The target is the acyl carrier protein from Hyphomicrobiales.

Target sequence: MQLYDVVAGVLKIDPSDLCEQSNALNTPNWDSLRHIELMLAVETTFGANFSMAEMVSMQDLGDMRKLLEVKGVKFDDSEPIRLSA

Starting binder sequence: SEAERLLARLRAVLDEIVEKTRNGESTREPEREFDRIRDEFVELLPGAADWMRALRRLINKAKEGRNDPEQFGLAEMYLYNLFDDFRPWALANS

All structures and outcomes described here are computed, and none comes from a binding experiment.

## Trial 1: L82F and D85T

The mutations L82F and D85T, in binder helix 4, leave predicted binding essentially unchanged. Leu82 only grazes the target's Ser32 and Leu33, whereas the larger Phe82 lies against Leu33, Ile36 and Glu37. Thr85 trades a hydrogen bond to target Ser32 for contact with Leu33, and binder Asp50 loses its salt bridge to target Arg34. Gains and losses may cancel, and the starting design remains the template.

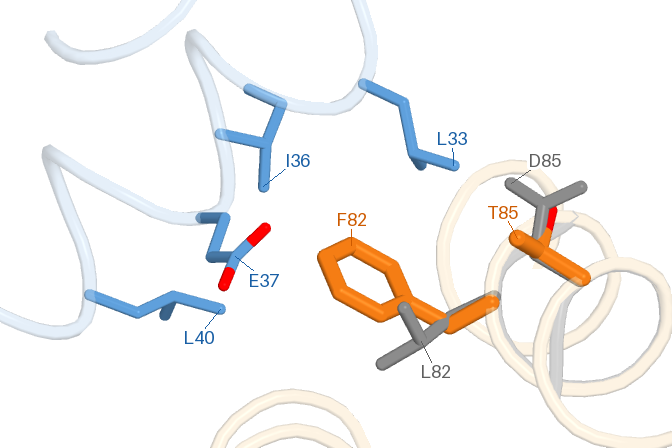
L82F and D85T near target Leu33, Ile36, Glu37 and Leu40, with the old binder overlaid on the new pose, old side chains gray, new ones orange and target residues blue. These views use one predicted model apiece and draw its polar contacts as dashes; the discussion ignores those that don't recur across predictions.

## Trial 2: L58F

With L58F, in helix 3, the binder is far less likely to bind, by the model. Leu58 rests against target Ile36, and Phe58 reaches Met52 and Met55 as well. However, binder Tyr78 loses contact with target Ile36, and binder Asp50 with target Leu33. The rigid ring probably crowds this hydrophobic patch and disturbs its neighbors. The mutation is discarded.

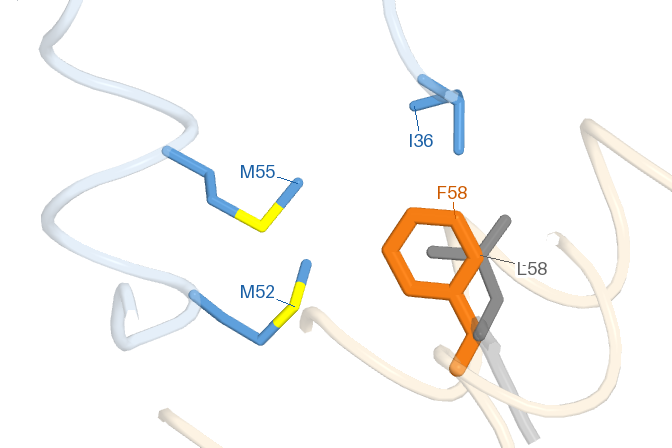
L58F with target Ile36, Met52 and Met55.

## Trial 3: A54D and E64Q

Together, A54D and E64Q in helix 3 are predicted to be harmful. Ala54 sits against target Ile36, but Asp54 meets Leu40 instead, as the binder repositions and its Asp50 loses the salt bridge to target Arg34. Position 64 only brushes target Asn49 in either form. A carboxylate on a hydrophobic surface is the likelier cause, although the pair is not separated. Neither is kept.

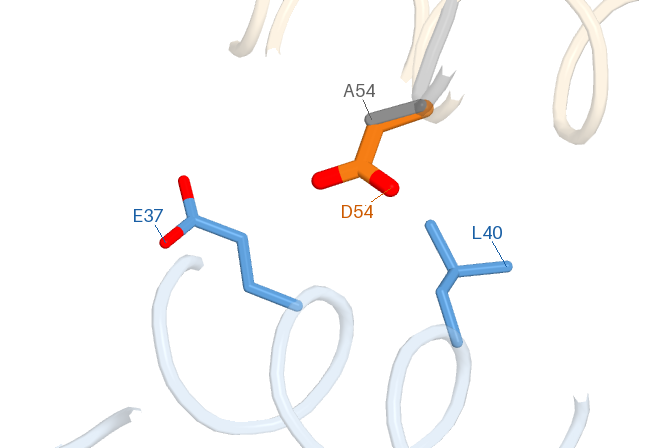
A54D with target Glu37 and Leu40, the old binder overlaid on the new pose.

## Trial 4: Q71N and Y78F

Q71N and Y78F, both in helix 4, make the design more likely to bind, by the model. Gln71 hydrogen-bonds to the backbone of target Met52, and the shorter Asn71 engages that of Ala53 too. Phe78 keeps the tyrosine's contacts with target Ile36, Met52 and Val56, while binder Leu58 now reaches Met52. Removing a hydroxyl from nonpolar surroundings may help, as may the added backbone bonding, but neither can be credited alone. Both enter the template.

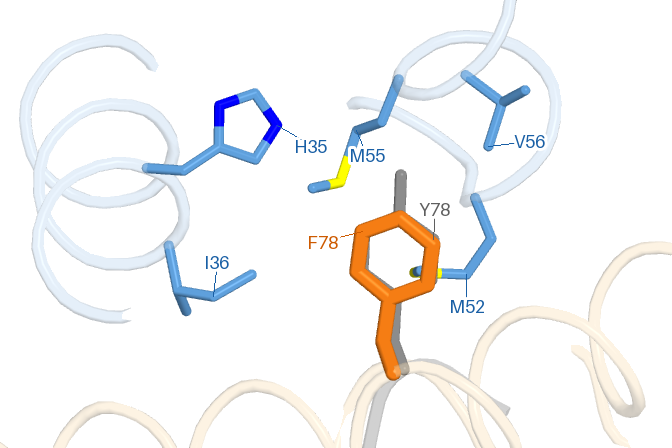
Y78F with target His35, Ile36, Met52, Met55 and Val56.

## Trial 5: R57Y

The helix 3 mutation R57Y is predicted to be helpful. In the template, Arg57 touches target Ile36 and Leu40 and forms a salt bridge with Glu43. Tyr57 retains these partners, now hydrogen-bonding to Glu43, and extends over Met39 and Met55. Binder Arg53 also gains contact with target Leu40. The ring appears to suit this broad hydrophobic surface, with its polar tip serving the acid at the edge. Tyr57 is carried forward.

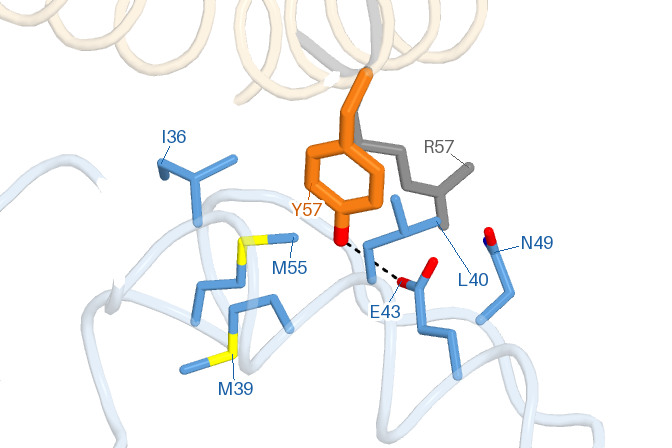
R57Y with target Ile36, Met39, Leu40, Glu43, Asn49 and Met55.

## Trial 6: K61R and N71M

Combining K61R in helix 3 with N71M in helix 4 lowers the modelled likelihood of binding. Lys61 pairs with target Glu43, hydrogen-bonds to the Phe50 backbone and lies along Met52 and Met55. Arg61 keeps only Glu43 and Met52. Met71 touches target Met52 and Ala53 but lacks the amide that bonds to their backbone. Either loss could matter, and the template stays as it is.

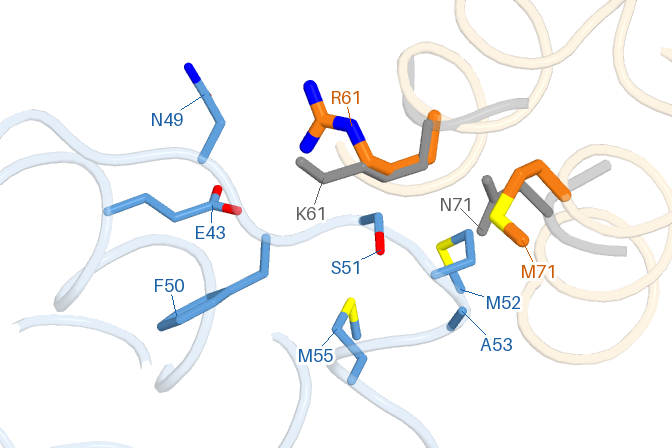
K61R and N71M with target Glu43, Asn49, Phe50, Ser51, Met52, Ala53 and Met55.

## Trial 7: D50E and R53K

D50E and R53K, in helix 3, are predicted to be harmless. Like Asp50, Glu50 pairs with target Arg34 while lying near the similarly charged Glu37, though it loses Leu33. Lys53 stays against target Leu40 but gives up the arginine's salt bridge to Glu37, which therefore seems dispensable here. With no gain, the pair is not adopted.

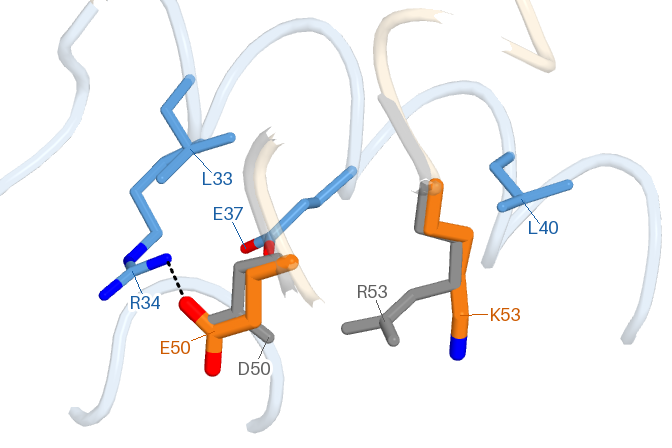
D50E and R53K with target Leu33, Arg34, Glu37 and Leu40.

## Trial 8: Y57W

After Y57W, the design is about as likely to bind as the template, by the model. Trp57 preserves the tyrosine's contacts, including the hydrogen bond to target Glu43, and adds Met52. Meanwhile, binder Phe78 exchanges target Ile36 for Met55. Either aromatic with a hydrogen-bond donor seems to serve, and Tyr57 stays.

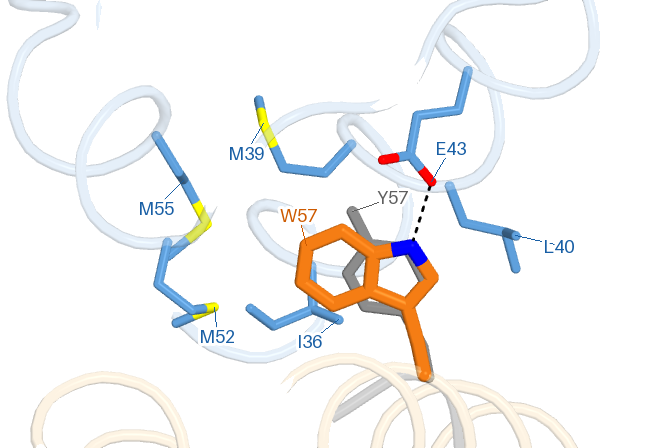
Y57W with target Ile36, Met39, Leu40, Glu43, Met52 and Met55.

## Trial 9: L74Y

L74Y, in helix 4, has little predicted effect. Tyr74 covers target Met52, Ala53 and Val56 just as Leu74 does, and binder Glu70 gains contact with Ala53. The site apparently has room for a ring without rewarding it, so the template keeps leucine.

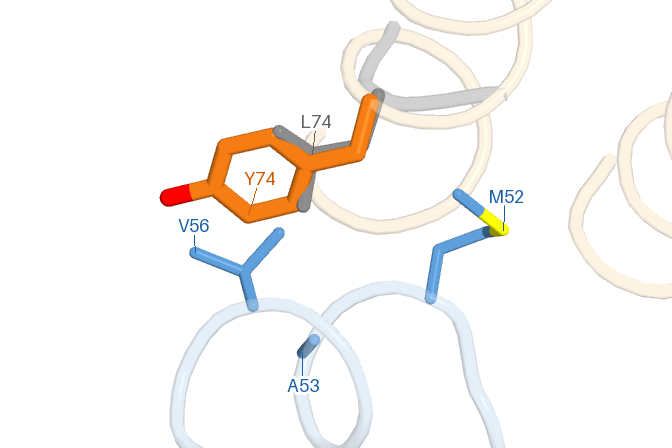
L74Y with target Met52, Ala53 and Val56.

## Trial 10: N71V

The model rates N71V as harmless. Val71 touches target Met52 but cannot reproduce the asparagine's hydrogen bonds to the Met52 and Ala53 backbone, and binder Leu74 loses contact with target Ala53. Those bonds thus appear inessential, which cautions against attributing the gain in trial 4 to them. Asn71 is retained.

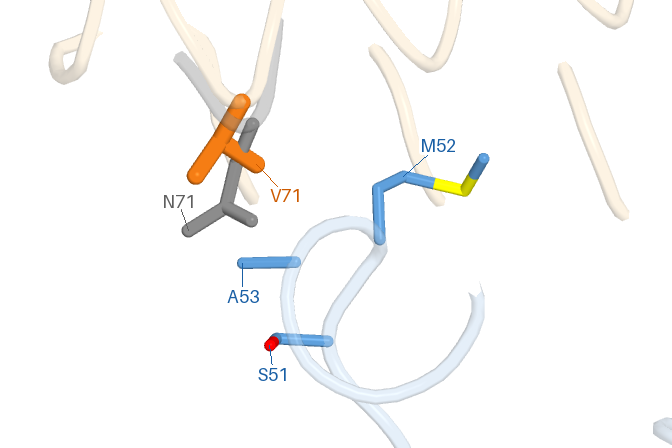
N71V with target Ser51, Met52 and Ala53.

## Trial 11: A54I and E64H

A design carrying A54I and E64H is less likely to bind, by the model. Where Ala54 meets only target Ile36, Ile54 also reaches Leu33 and Glu37. Binder Asp50 loses its close contact with those two, and binder Tyr57 loses target Met55. His64 gives up the glutamate's faint contact with target Asn49. The branched isoleucine may wedge the helices apart, though its effect is not isolated. Both mutations are dropped.

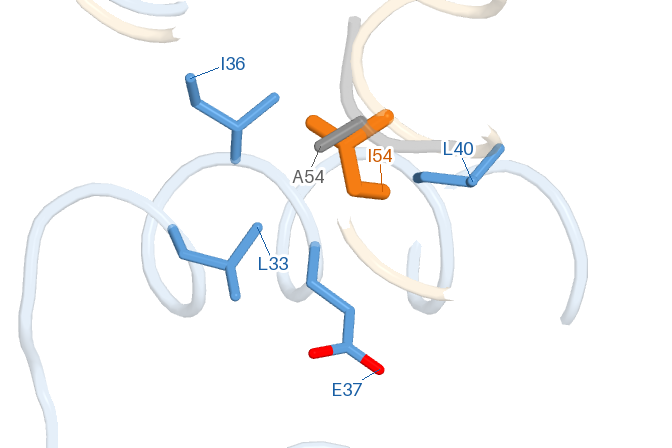
A54I with target Leu33, Ile36, Glu37 and Leu40.

## Trial 12: D50H

D50H makes no appreciable difference to predicted binding. His50 still lies against target Leu33 and Glu37, and a hydrogen bond to Glu37 replaces the aspartate's unfavorable pairing of negative charges. The salt bridge to target Arg34 is lost, as is contact between binder Arg53 and target Leu40. These effects plausibly balance, and Asp50 remains.

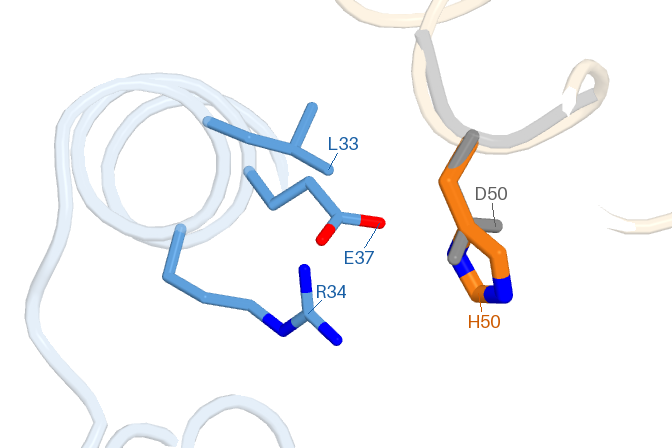
D50H with target Leu33, Arg34 and Glu37.

## Trial 13: E70K

The charge reversal E70K, in helix 4, is predicted to be harmless. Glu70 hardly reaches target Ala53, while Lys70 settles against it. Neither has a charged partner on the target, which may explain the indifference. The template is unchanged.

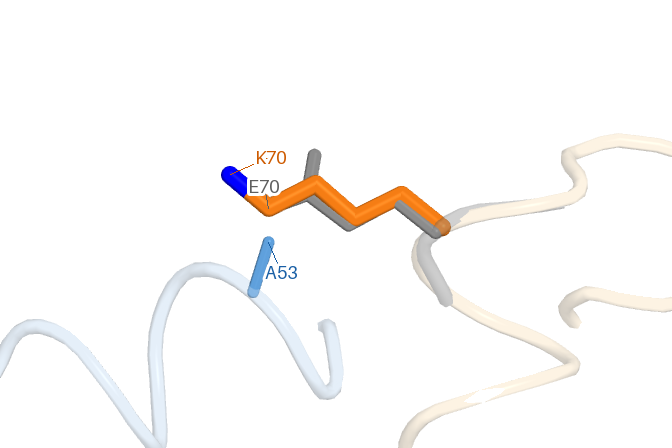
E70K with target Ala53.

## Trial 14: F78H

With F78H, the computed likelihood of binding stays about level. Phe78 spans target Ile36, Met52 and Val56, whereas the smaller, more polar His78 holds only Met52. The contacts do not explain why this loss is tolerated. Phe78 is kept.

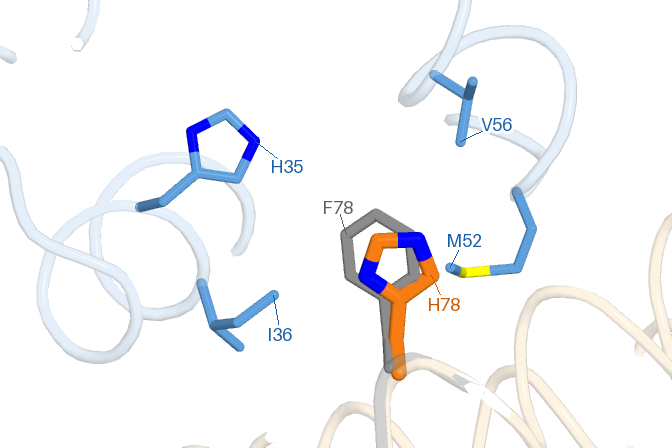
F78H with target His35, Ile36, Met52 and Val56.

## Trial 15: K61R

On its own, K61R is predicted to be harmful. Arg61 keeps the salt bridge to target Glu43 and the contact with Met52, and adds a hydrogen bond to Asn49. As in trial 6, it loses the lysine's bond to the Phe50 backbone and its contact with Met55. The broad guanidinium group probably fits less well than a compact amine, and this mutation could suffice to explain that earlier result. Lys61 stays.

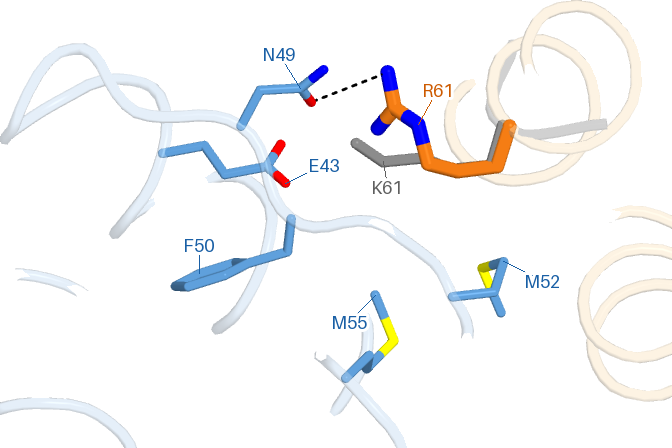
K61R with target Glu43, Asn49, Phe50, Met52 and Met55.

## Trial 16: E64L

E64L is neutral, by the model. Glu64 only skims target Asn49, and Leu64 makes no persistent contact with the target. This tolerance suggests, without proving, that position 54 is behind the declines in trials 3 and 11. The mutation is not carried forward.

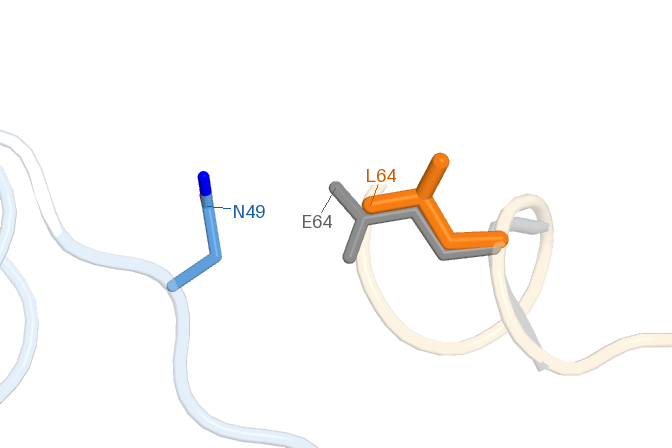
E64L with target Asn49.

## Trial 17: L58S and D85K

The pair L58S and D85K leaves the design less likely to bind, by the model. Leu58 nestles against target Ile36 and Met52, but the small, polar Ser58 has no lasting partner on the target. Lys85 touches target Ser32 without the aspartate's hydrogen bond. Binder Arg53 and Leu74 also lose target Leu40 and Ala53, respectively. A gap in the hydrophobic center is a plausible cause, though the lysine may contribute. Neither is adopted.

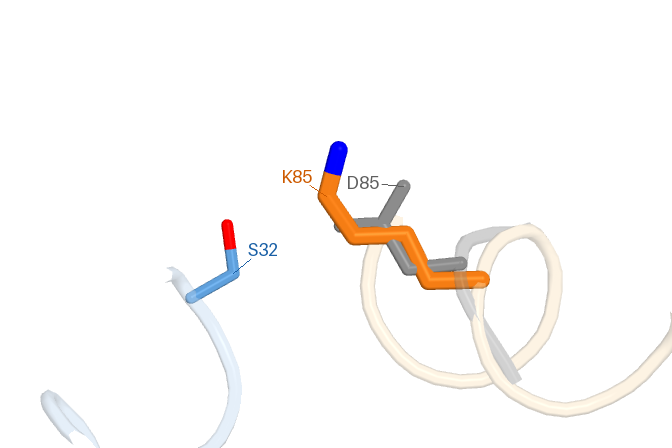
D85K with target Ser32.

## Final design

The best design is the template from trial 5, carrying R57Y, Q71N and Y78F. By the model, it is far more likely to bind than the starting design, and its interface is predicted with confidence.

Final binder sequence: SEAERLLARLRAVLDEIVEKTRNGESTREPEREFDRIRDEFVELLPGAADWMRALRYLINKAKEGRNDPENFGLAEMFLYNLFDDFRPWALANS

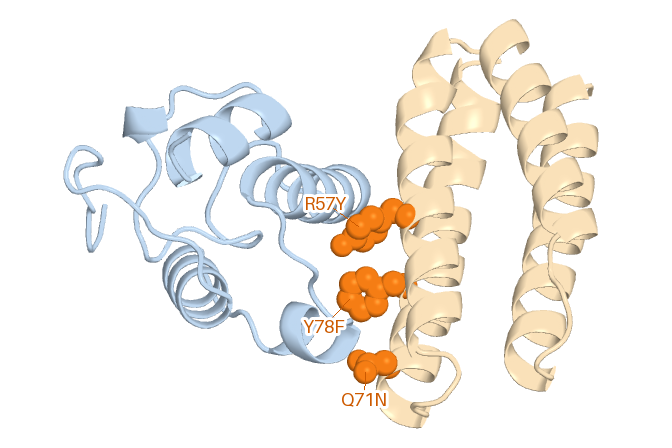
The whole final complex, with the target pale blue, the binder pale orange and side chains that differ from the start as orange spheres.

## What the predictions favor

The predictions favor a binder whose helices 3 and 4 cover the target's hydrophobic surface at Ile36, Met39, Leu40, Met52, Met55 and Val56. Binder position 57 does best with tyrosine or tryptophan, which spreads over this surface and hydrogen-bonds to target Glu43. Position 61 favors lysine, pairing with Glu43 and reaching the target's Phe50 backbone. Leucine is preferred at 58 and alanine at 54, both facing target Ile36, although the evidence for alanine comes from paired mutations.

Around target Met52, binder Asn71 and Phe78 are favored as a pair, yet valine at 71, histidine at 78 and tyrosine at 74 are each tolerated. Binder positions 50, 53, 64 and 70 accept substitutions with little predicted consequence.

The predictions argue most strongly against phenylalanine at binder position 58, and clearly against arginine at 61. With less certainty, they disfavor serine at 58 and a charged or bulky residue at 54. Extra contacts alone are a poor guide, since a larger side chain can gain them while its neighbors lose theirs.